# Side-chain replacements in a nanobody against a clostridial vgr-related protein

The target was a putative vgr-related protein from Clostridia.

Target sequence: MNELDKIKAGRFIKNNGRVLRTINILRYKYAKLTDTQYALDDMPENEMLDSVNYLTESEYIQLRDISSKTPATLADCEVDQLEAKLTDKGIKLLSGRLKDELVDI

Starting nanobody, numbered sequentially along the chain: QWQLVESGGGLVQAGGSLRLSCTASGFAIDEFIVGWYRQTAGNEREWVAFITRRGMYAYADSVKGRFTISRDNAKNTVYLQMNSLKPEDTAVYYCAAIELDLPELSWGQGTPVTVSS

Predicted complex (target, then binder):
């Protein structure tokens, strides 16, 4: 892995933790992804979406459509249609009861 | 020592207004995300609003259109203007300075708000 790849991997790991913490501090239930994006105002949208995708695929967060309140994906919906909530697994990760080397807590 | 101090809470009738202040000492308030939270007895703190370092802001749906967050860097203070208050807004209100690269939040002592019907 060259030095550029190490920097990109390190940024991804930090971003995953920052996105997870942002969803946690913004929510009692579901947090809109647009609110998450506004809080992460120094993070490019594509990097935030890469982290949202990783956290969703790893089951640390779940996504739903804001209007219908039904499960949704980034493939089917725009960012402004989606809200996220930490799963029980995501709460365990945030509290340190679960470890993921790709998420900097 | 750095500190956050909330003020401006009190008793108000439904439909009334209050303006809360969150004043920082020991650090510049515009170097952090500042959030307002509220808590009723026996419940976890509920997020209300935030303002970022760059001046972006957001609100919980329960207060949108009624509450306004703002910042005055010269006074090192973040405000929460609360209009059209409801009994459901009764809580202790806290401000927090937030750094997203760190897991910890820095909290003030809280300012109680009571909205009578």
């Amino acid at each position: 892995m060259n030095e550029l790849d190490k920097i990109k991997a390190g940024r991804f790991i930090k971003n995953n933790g920052r996105v997870l913490r942002t969803i946690n501090i913004l929510r009692y239930k579901y947090a809109k992804l647009t609110d998450t994006q506004y809080a992460l105002d120094d993070m490019p949208e594509n990097e935030m979406l890469d982290s949202v995708n990783y956290l969703t695929e790893s089951e640390y967060i779940q996504l739903r459509d804001i209007s219908s309140k039904t499960p949704a994906t980034l493939a089917d919906c725009e960012v402004d249609q989606l809200e996220a909530k930490l799963t029980d697994k995501g709460i365990k990760l945030l509290s340190g009861r679960l470890k993921d080397e790709l998420v900097d807590i | 020592q750095w500190q956050l101090v909330e003020s401006g809470g009190g008793l108000v009738q439904a439909g009334g207004s209050l303006r809360l202040s969150c004043t920082a000492s020991g650090f510049a308030i515009d170097e952090f995300i500042v959030g307002w939270y509220r808590q009723t007895a026996g419940n976890e703190r509920e997020w209300v609003a935030f303002i970022t370092r760059r001046g972006m802001y957001a609100y919980a749906d329960s207060v949108k259109g009624r509450f306004t967050i703002s910042r005055d860097n010269a006074k090192n203070t973040v405000y929460l203007q609360m209009n059209s208050l409801k009994p459901e807004d009764t809580a202790v209100y806290y401000c927090a300075a937030i750094e997203l690269d760190l897991p910890e939040l820095s909290w003030g002592q809280g300012t109680p708000v009571t909205v009578s019907s």

However credible they appear, the structures and binding effects described here were computed, not measured.

## 1. R54Q

The replacement R54Q, in CDR2, underperformed the starting sequence in silico. The arginine had rested against target D41 and hydrogen-bonded to its backbone, whereas the variant could not be placed reliably. The shorter glutamine may have been unable to maintain that contact.

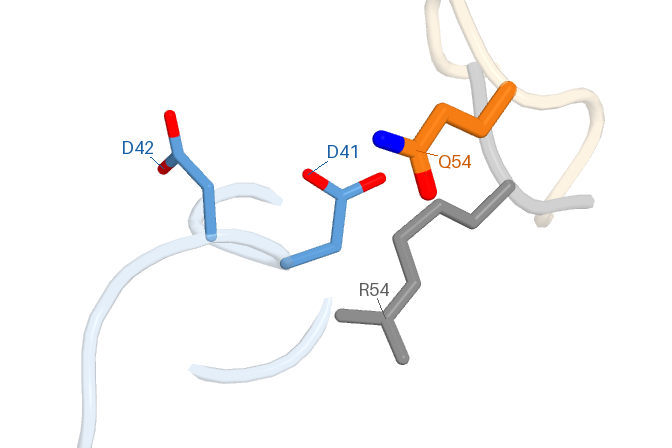
R54Q beside target D41 and D42, with the old side chain in gray, the new one in orange and target residues in blue. Dashes in these pictures mark polar contacts in a single prediction; the text goes by what most predictions agree on, which may be fewer bonds.

## 2. F50Y

F50Y, also in CDR2, underperformed the parent sequence by a wide margin in silico. The phenylalanine had packed against target Y38 and A39, and no dependable pose emerged with tyrosine. The added hydroxyl probably lacked room or a hydrogen-bonding partner in this nonpolar patch.

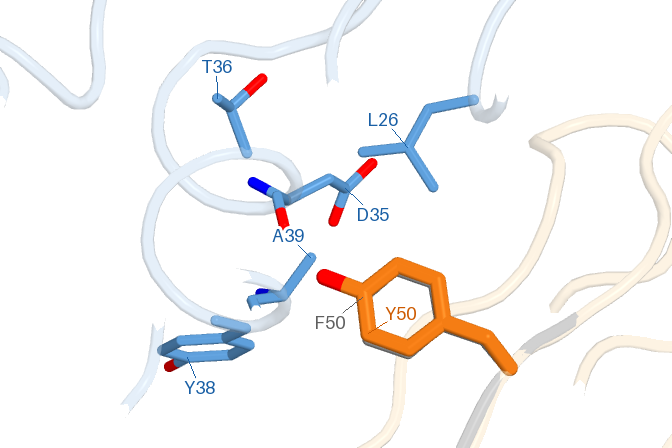
F50Y laid onto the earlier design's pose, among target L26, D35, T36, Y38 and A39.

## 3. A58N

With A58N in CDR2, the nanobody underperformed in silico. The alanine had only grazed target D35, and the asparagine variant's position was uncertain. So light a contact need not imply spare room, and a small side chain may have been what let the surfaces meet.

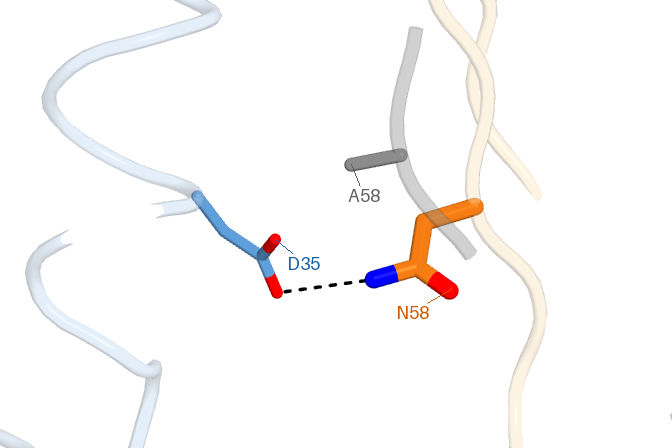
A58N next to target D35.

## 4. A58D

A58D, at the same position, underperformed heavily in silico. The alanine's slight contact with target D35 gave way to a complex that could not be modelled confidently. Aspartate added bulk and a negative charge near an acidic residue, so both crowding and repulsion were plausible.

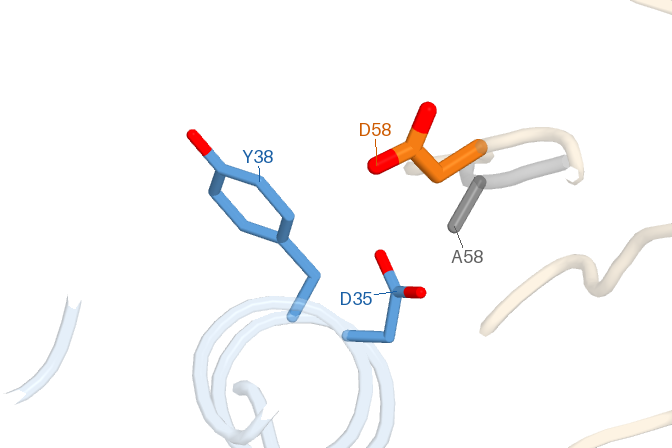
A58D with target D35 and Y38.

## 5. A58Y

This round tested A58Y, which greatly underperformed the parent sequence in silico. No trustworthy arrangement was found for the variant. A phenol ring was presumably too large for a site where a methyl group already reached target D35, and the alanine was kept.

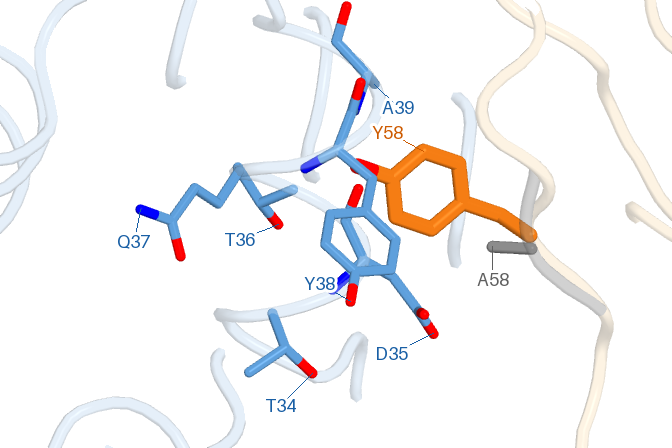
A58Y superimposed on the earlier design's pose, alongside target residues T34 to A39.

## 6. L100Q

In CDR3, L100Q underperformed in silico. The leucine had lain against target L40 while its backbone hydrogen-bonded to target R21, but the glutamine variant had no clear placement. Since glutamine offers the same backbone groups, loss of hydrophobic packing was the likelier cause.

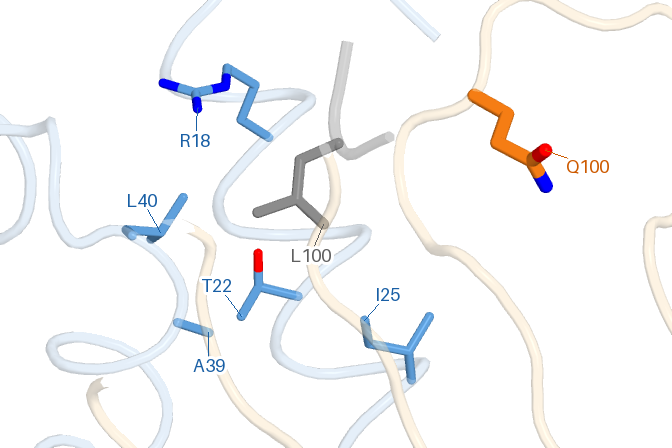
L100Q overlaid on the earlier design's pose, with target R18, T22, I25, A39 and L40.

## 7. F50M and L102W

Together, F50M in CDR2 and L102W in CDR3 underperformed in silico. Binder F50 had covered target Y38 and A39, and binder L102 had brushed target R21. The new contacts could not be assigned with confidence. Either the loss of a flat ring or the gain of a bulky indole could have been responsible.

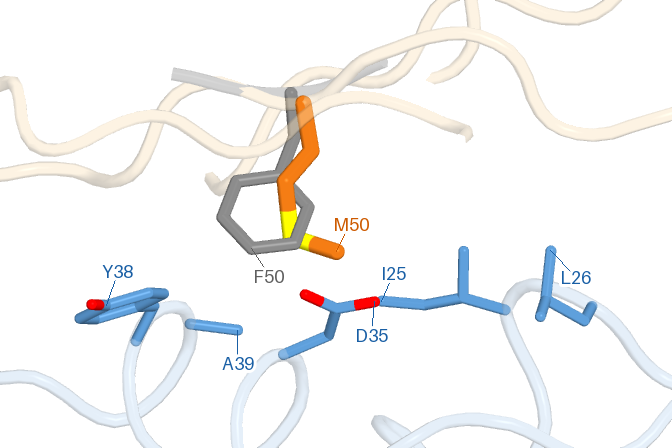
F50M amid target I25, L26, D35, Y38 and A39.

## 8. I33L

The CDR1 replacement I33L outperformed the parent sequence by a wide margin in silico. Isoleucine had scarcely reached target A39, whereas leucine packed against it. Because the two are isomers, the gain probably came from shape: moving the branch one carbon outward seemed to fit this surface better. The variant became the parent sequence.

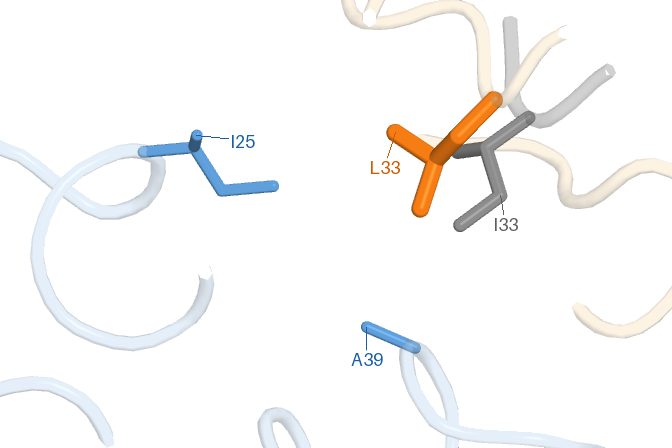
I33L facing target I25 and A39.

## 9. D101Y

D101Y, in CDR3, severely underperformed the new parent sequence in silico. The aspartate had formed a salt bridge with target R18, and the tyrosine variant yielded no reliable complex. A neutral ring cannot supply that charge pairing, which suggested that the bridge helped to anchor the loop.

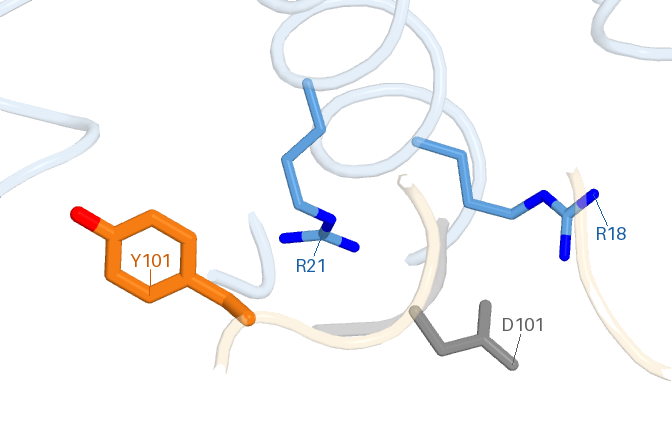
D101Y placed on the earlier design's pose, near target R18 and R21.

## 10. I98E

A variant carrying I98E in CDR3 markedly underperformed in silico. The isoleucine had made a hydrophobic contact with target I25, while the glutamate's position remained unresolved. Stripping water from a carboxylate to set it against a hydrocarbon side chain was probably too costly.

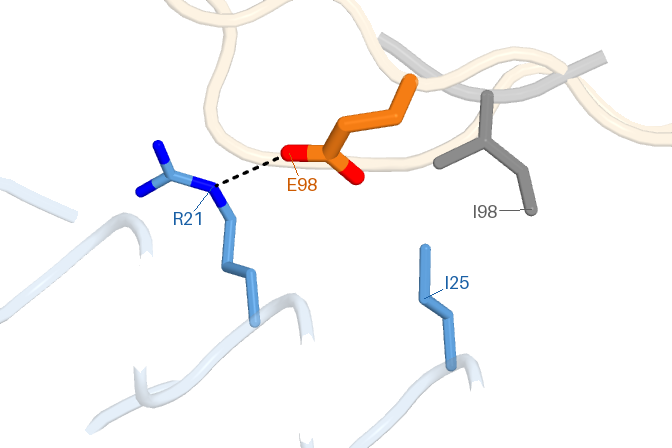
I98E with target R21 and I25.

## 11. R54H and M56T

The paired CDR2 replacements R54H and M56T outperformed the parent sequence in silico. The arginine had touched target D41 and D42 and hydrogen-bonded to the D41 backbone. Histidine lost the D42 contact but still packed against D41, now bonding to its side chain. Threonine kept the methionine's contacts with target Y38 and D41 and added a hydrogen bond to the latter.

Compact donors gathered around this carboxylate may have explained the gain, although neither replacement was tested alone. Both were carried forward.

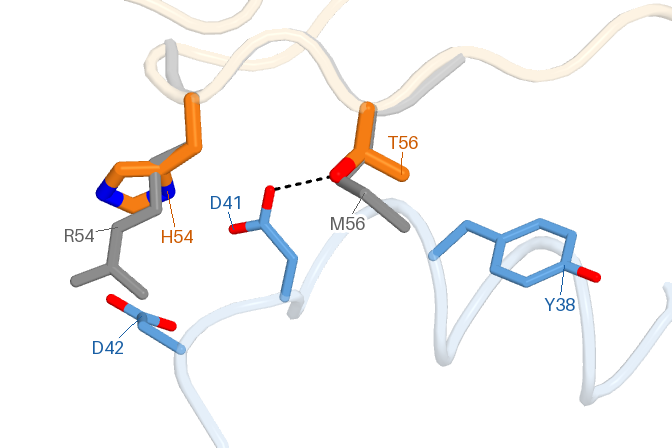
R54H and M56T beside target Y38, D41 and D42.

## 12. A58Y and L102W

Combining A58Y in CDR2 with L102W in CDR3 gave a design that greatly underperformed in silico. The alanine had lightly touched target D35 and Y38, and the leucine target R21, but no convincing pose was obtained afterwards. Given round 5, crowding by the tyrosine could have sufficed, and the tryptophan's share remained unknown.

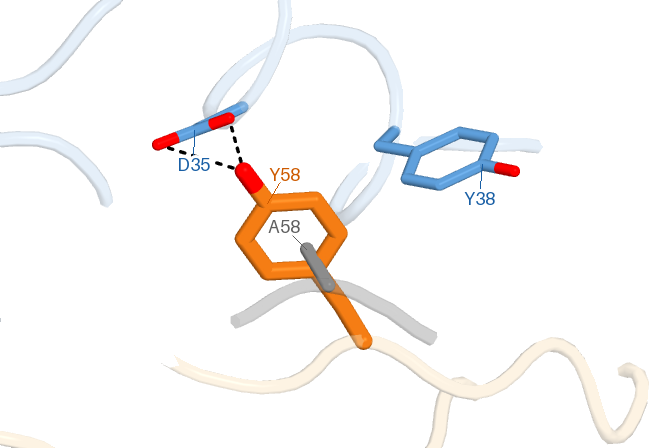
A58Y near target D35 and Y38.

## 13. A28I

A28I, in CDR1, performed about level with the parent sequence in silico. Neither alanine nor isoleucine made a persistent contact with the target, so the extra hydrophobic surface apparently had nothing to engage. The replacement was not retained.

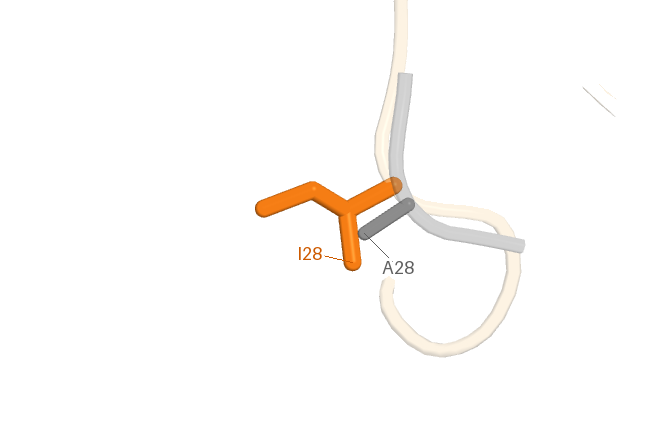
A28I, with no target residue close enough to be drawn.

## 14. L33F and I98M

L33F in CDR1 and I98M in CDR3 jointly underperformed in silico. Phenylalanine met target I25 and A39 just as leucine had, and methionine preserved the isoleucine's contact with target I25. The contacts therefore did not explain the result. A poorer fit of the ring or the flexibility of methionine was possible, but the two could not be separated.

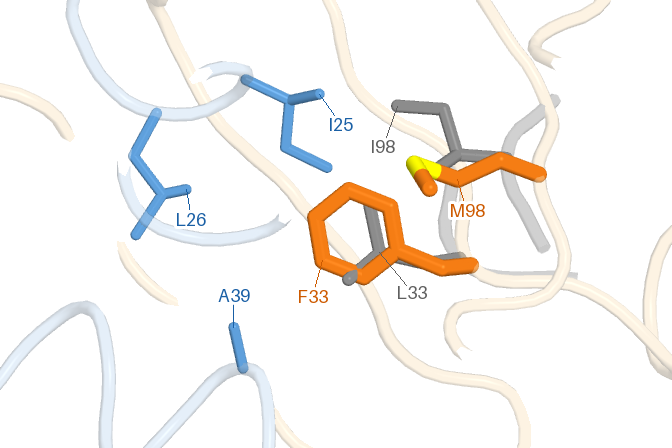
L33F and I98M with target I25, L26 and A39.

## 15. T52K

In silico, the CDR2 replacement T52K underperformed by a large margin. The threonine had sat against target A39 and D41 and hydrogen-bonded to D41, whereas the lysine variant could not be positioned with confidence. Although its charge complemented the aspartate, lysine was probably too long for a site suited to a short hydroxyl-bearing residue.

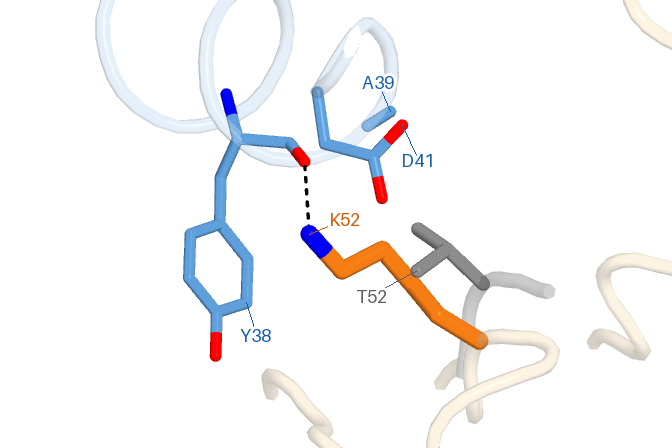
T52K next to target Y38, A39 and D41.

## 16. E99D

E99D, which shortened a CDR3 side chain by one methylene, outperformed the parent sequence in silico. Neither acid engaged the target consistently, but the neighbouring binder residue L100 gained a contact with target T22. The effect was thus probably indirect, perhaps a change in how the loop settled. The replacement was carried forward.

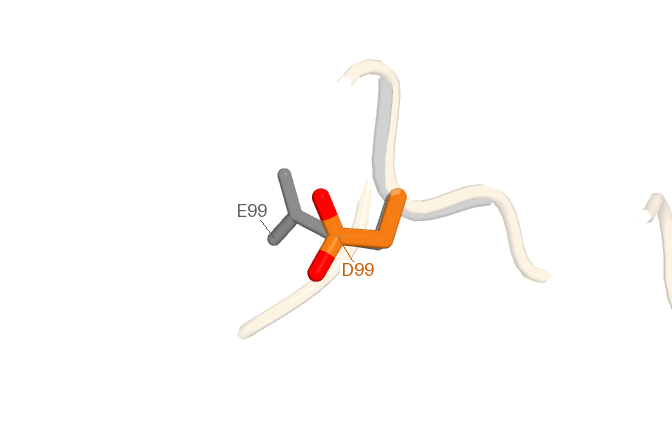
E99D, with no target residue near enough to appear.

## 17. A58D

Tested again on the current parent sequence, A58D in CDR2 underperformed in silico. The alanine had only skimmed target D35 and Y38. Aspartate packed against Y38 but brought its negative charge close to D35, while binder H54 gained a contact with target D42. Repulsion seemingly outweighed the added packing, in keeping with round 4, and the alanine stayed.

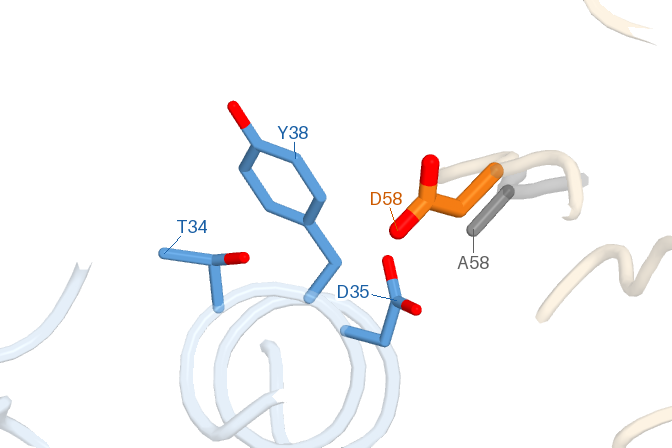
A58D alongside target T34, D35 and Y38.

## The final design and the target's preferences

The best design came from round 16. It carried I33L, R54H, M56T and E99D, and it far outperformed the starting sequence in silico, with a confidently modelled interface.

Final sequence: QWQLVESGGGLVQAGGSLRLSCTASGFAIDEFLVGWYRQTAGNEREWVAFITRHGTYAYADSVKGRFTISRDNAKNTVYLQMNSLKPEDTAVYYCAAIDLDLPELSWGQGTPVTVSS

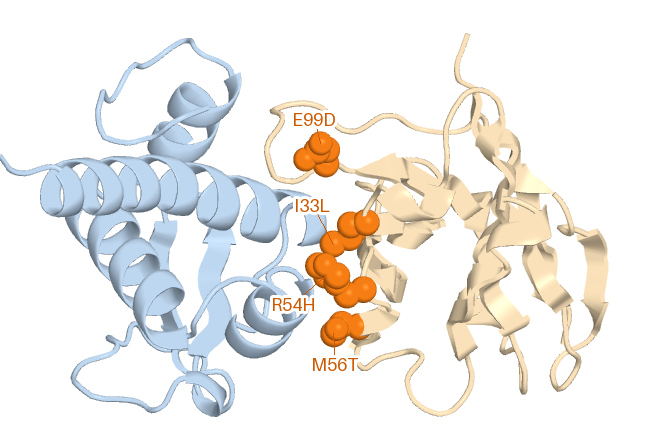
The whole final complex, with the target in pale blue, the binder in pale orange and side chains that differ from the start as orange spheres.

The predictions favored closely fitted nonpolar side chains over target I25, L26, Y38, A39 and L40, supplied by binder L33, F50, I98 and L100 with support from framework Y37 and W47. Beside this patch, they favored compact hydrogen-bond donors at binder positions 52, 54 and 56, all directed at target D41. Acidic binder residues met the target's basic ones: D101 paired with target R18, and the untested framework residues E46 and D61 with target K29 and K32, respectively. The CDR3 backbone at L100 and L102 bonded to target R21, and aspartate was preferred to glutamate at binder position 99 despite making no lasting contact.

On the binder, the predictions argued against polar groups at positions 50, 98 and 100, a long side chain at 52, and loss of the acid at 101. At position 58 they favored keeping alanine, avoiding both bulk and negative charge opposite target D35.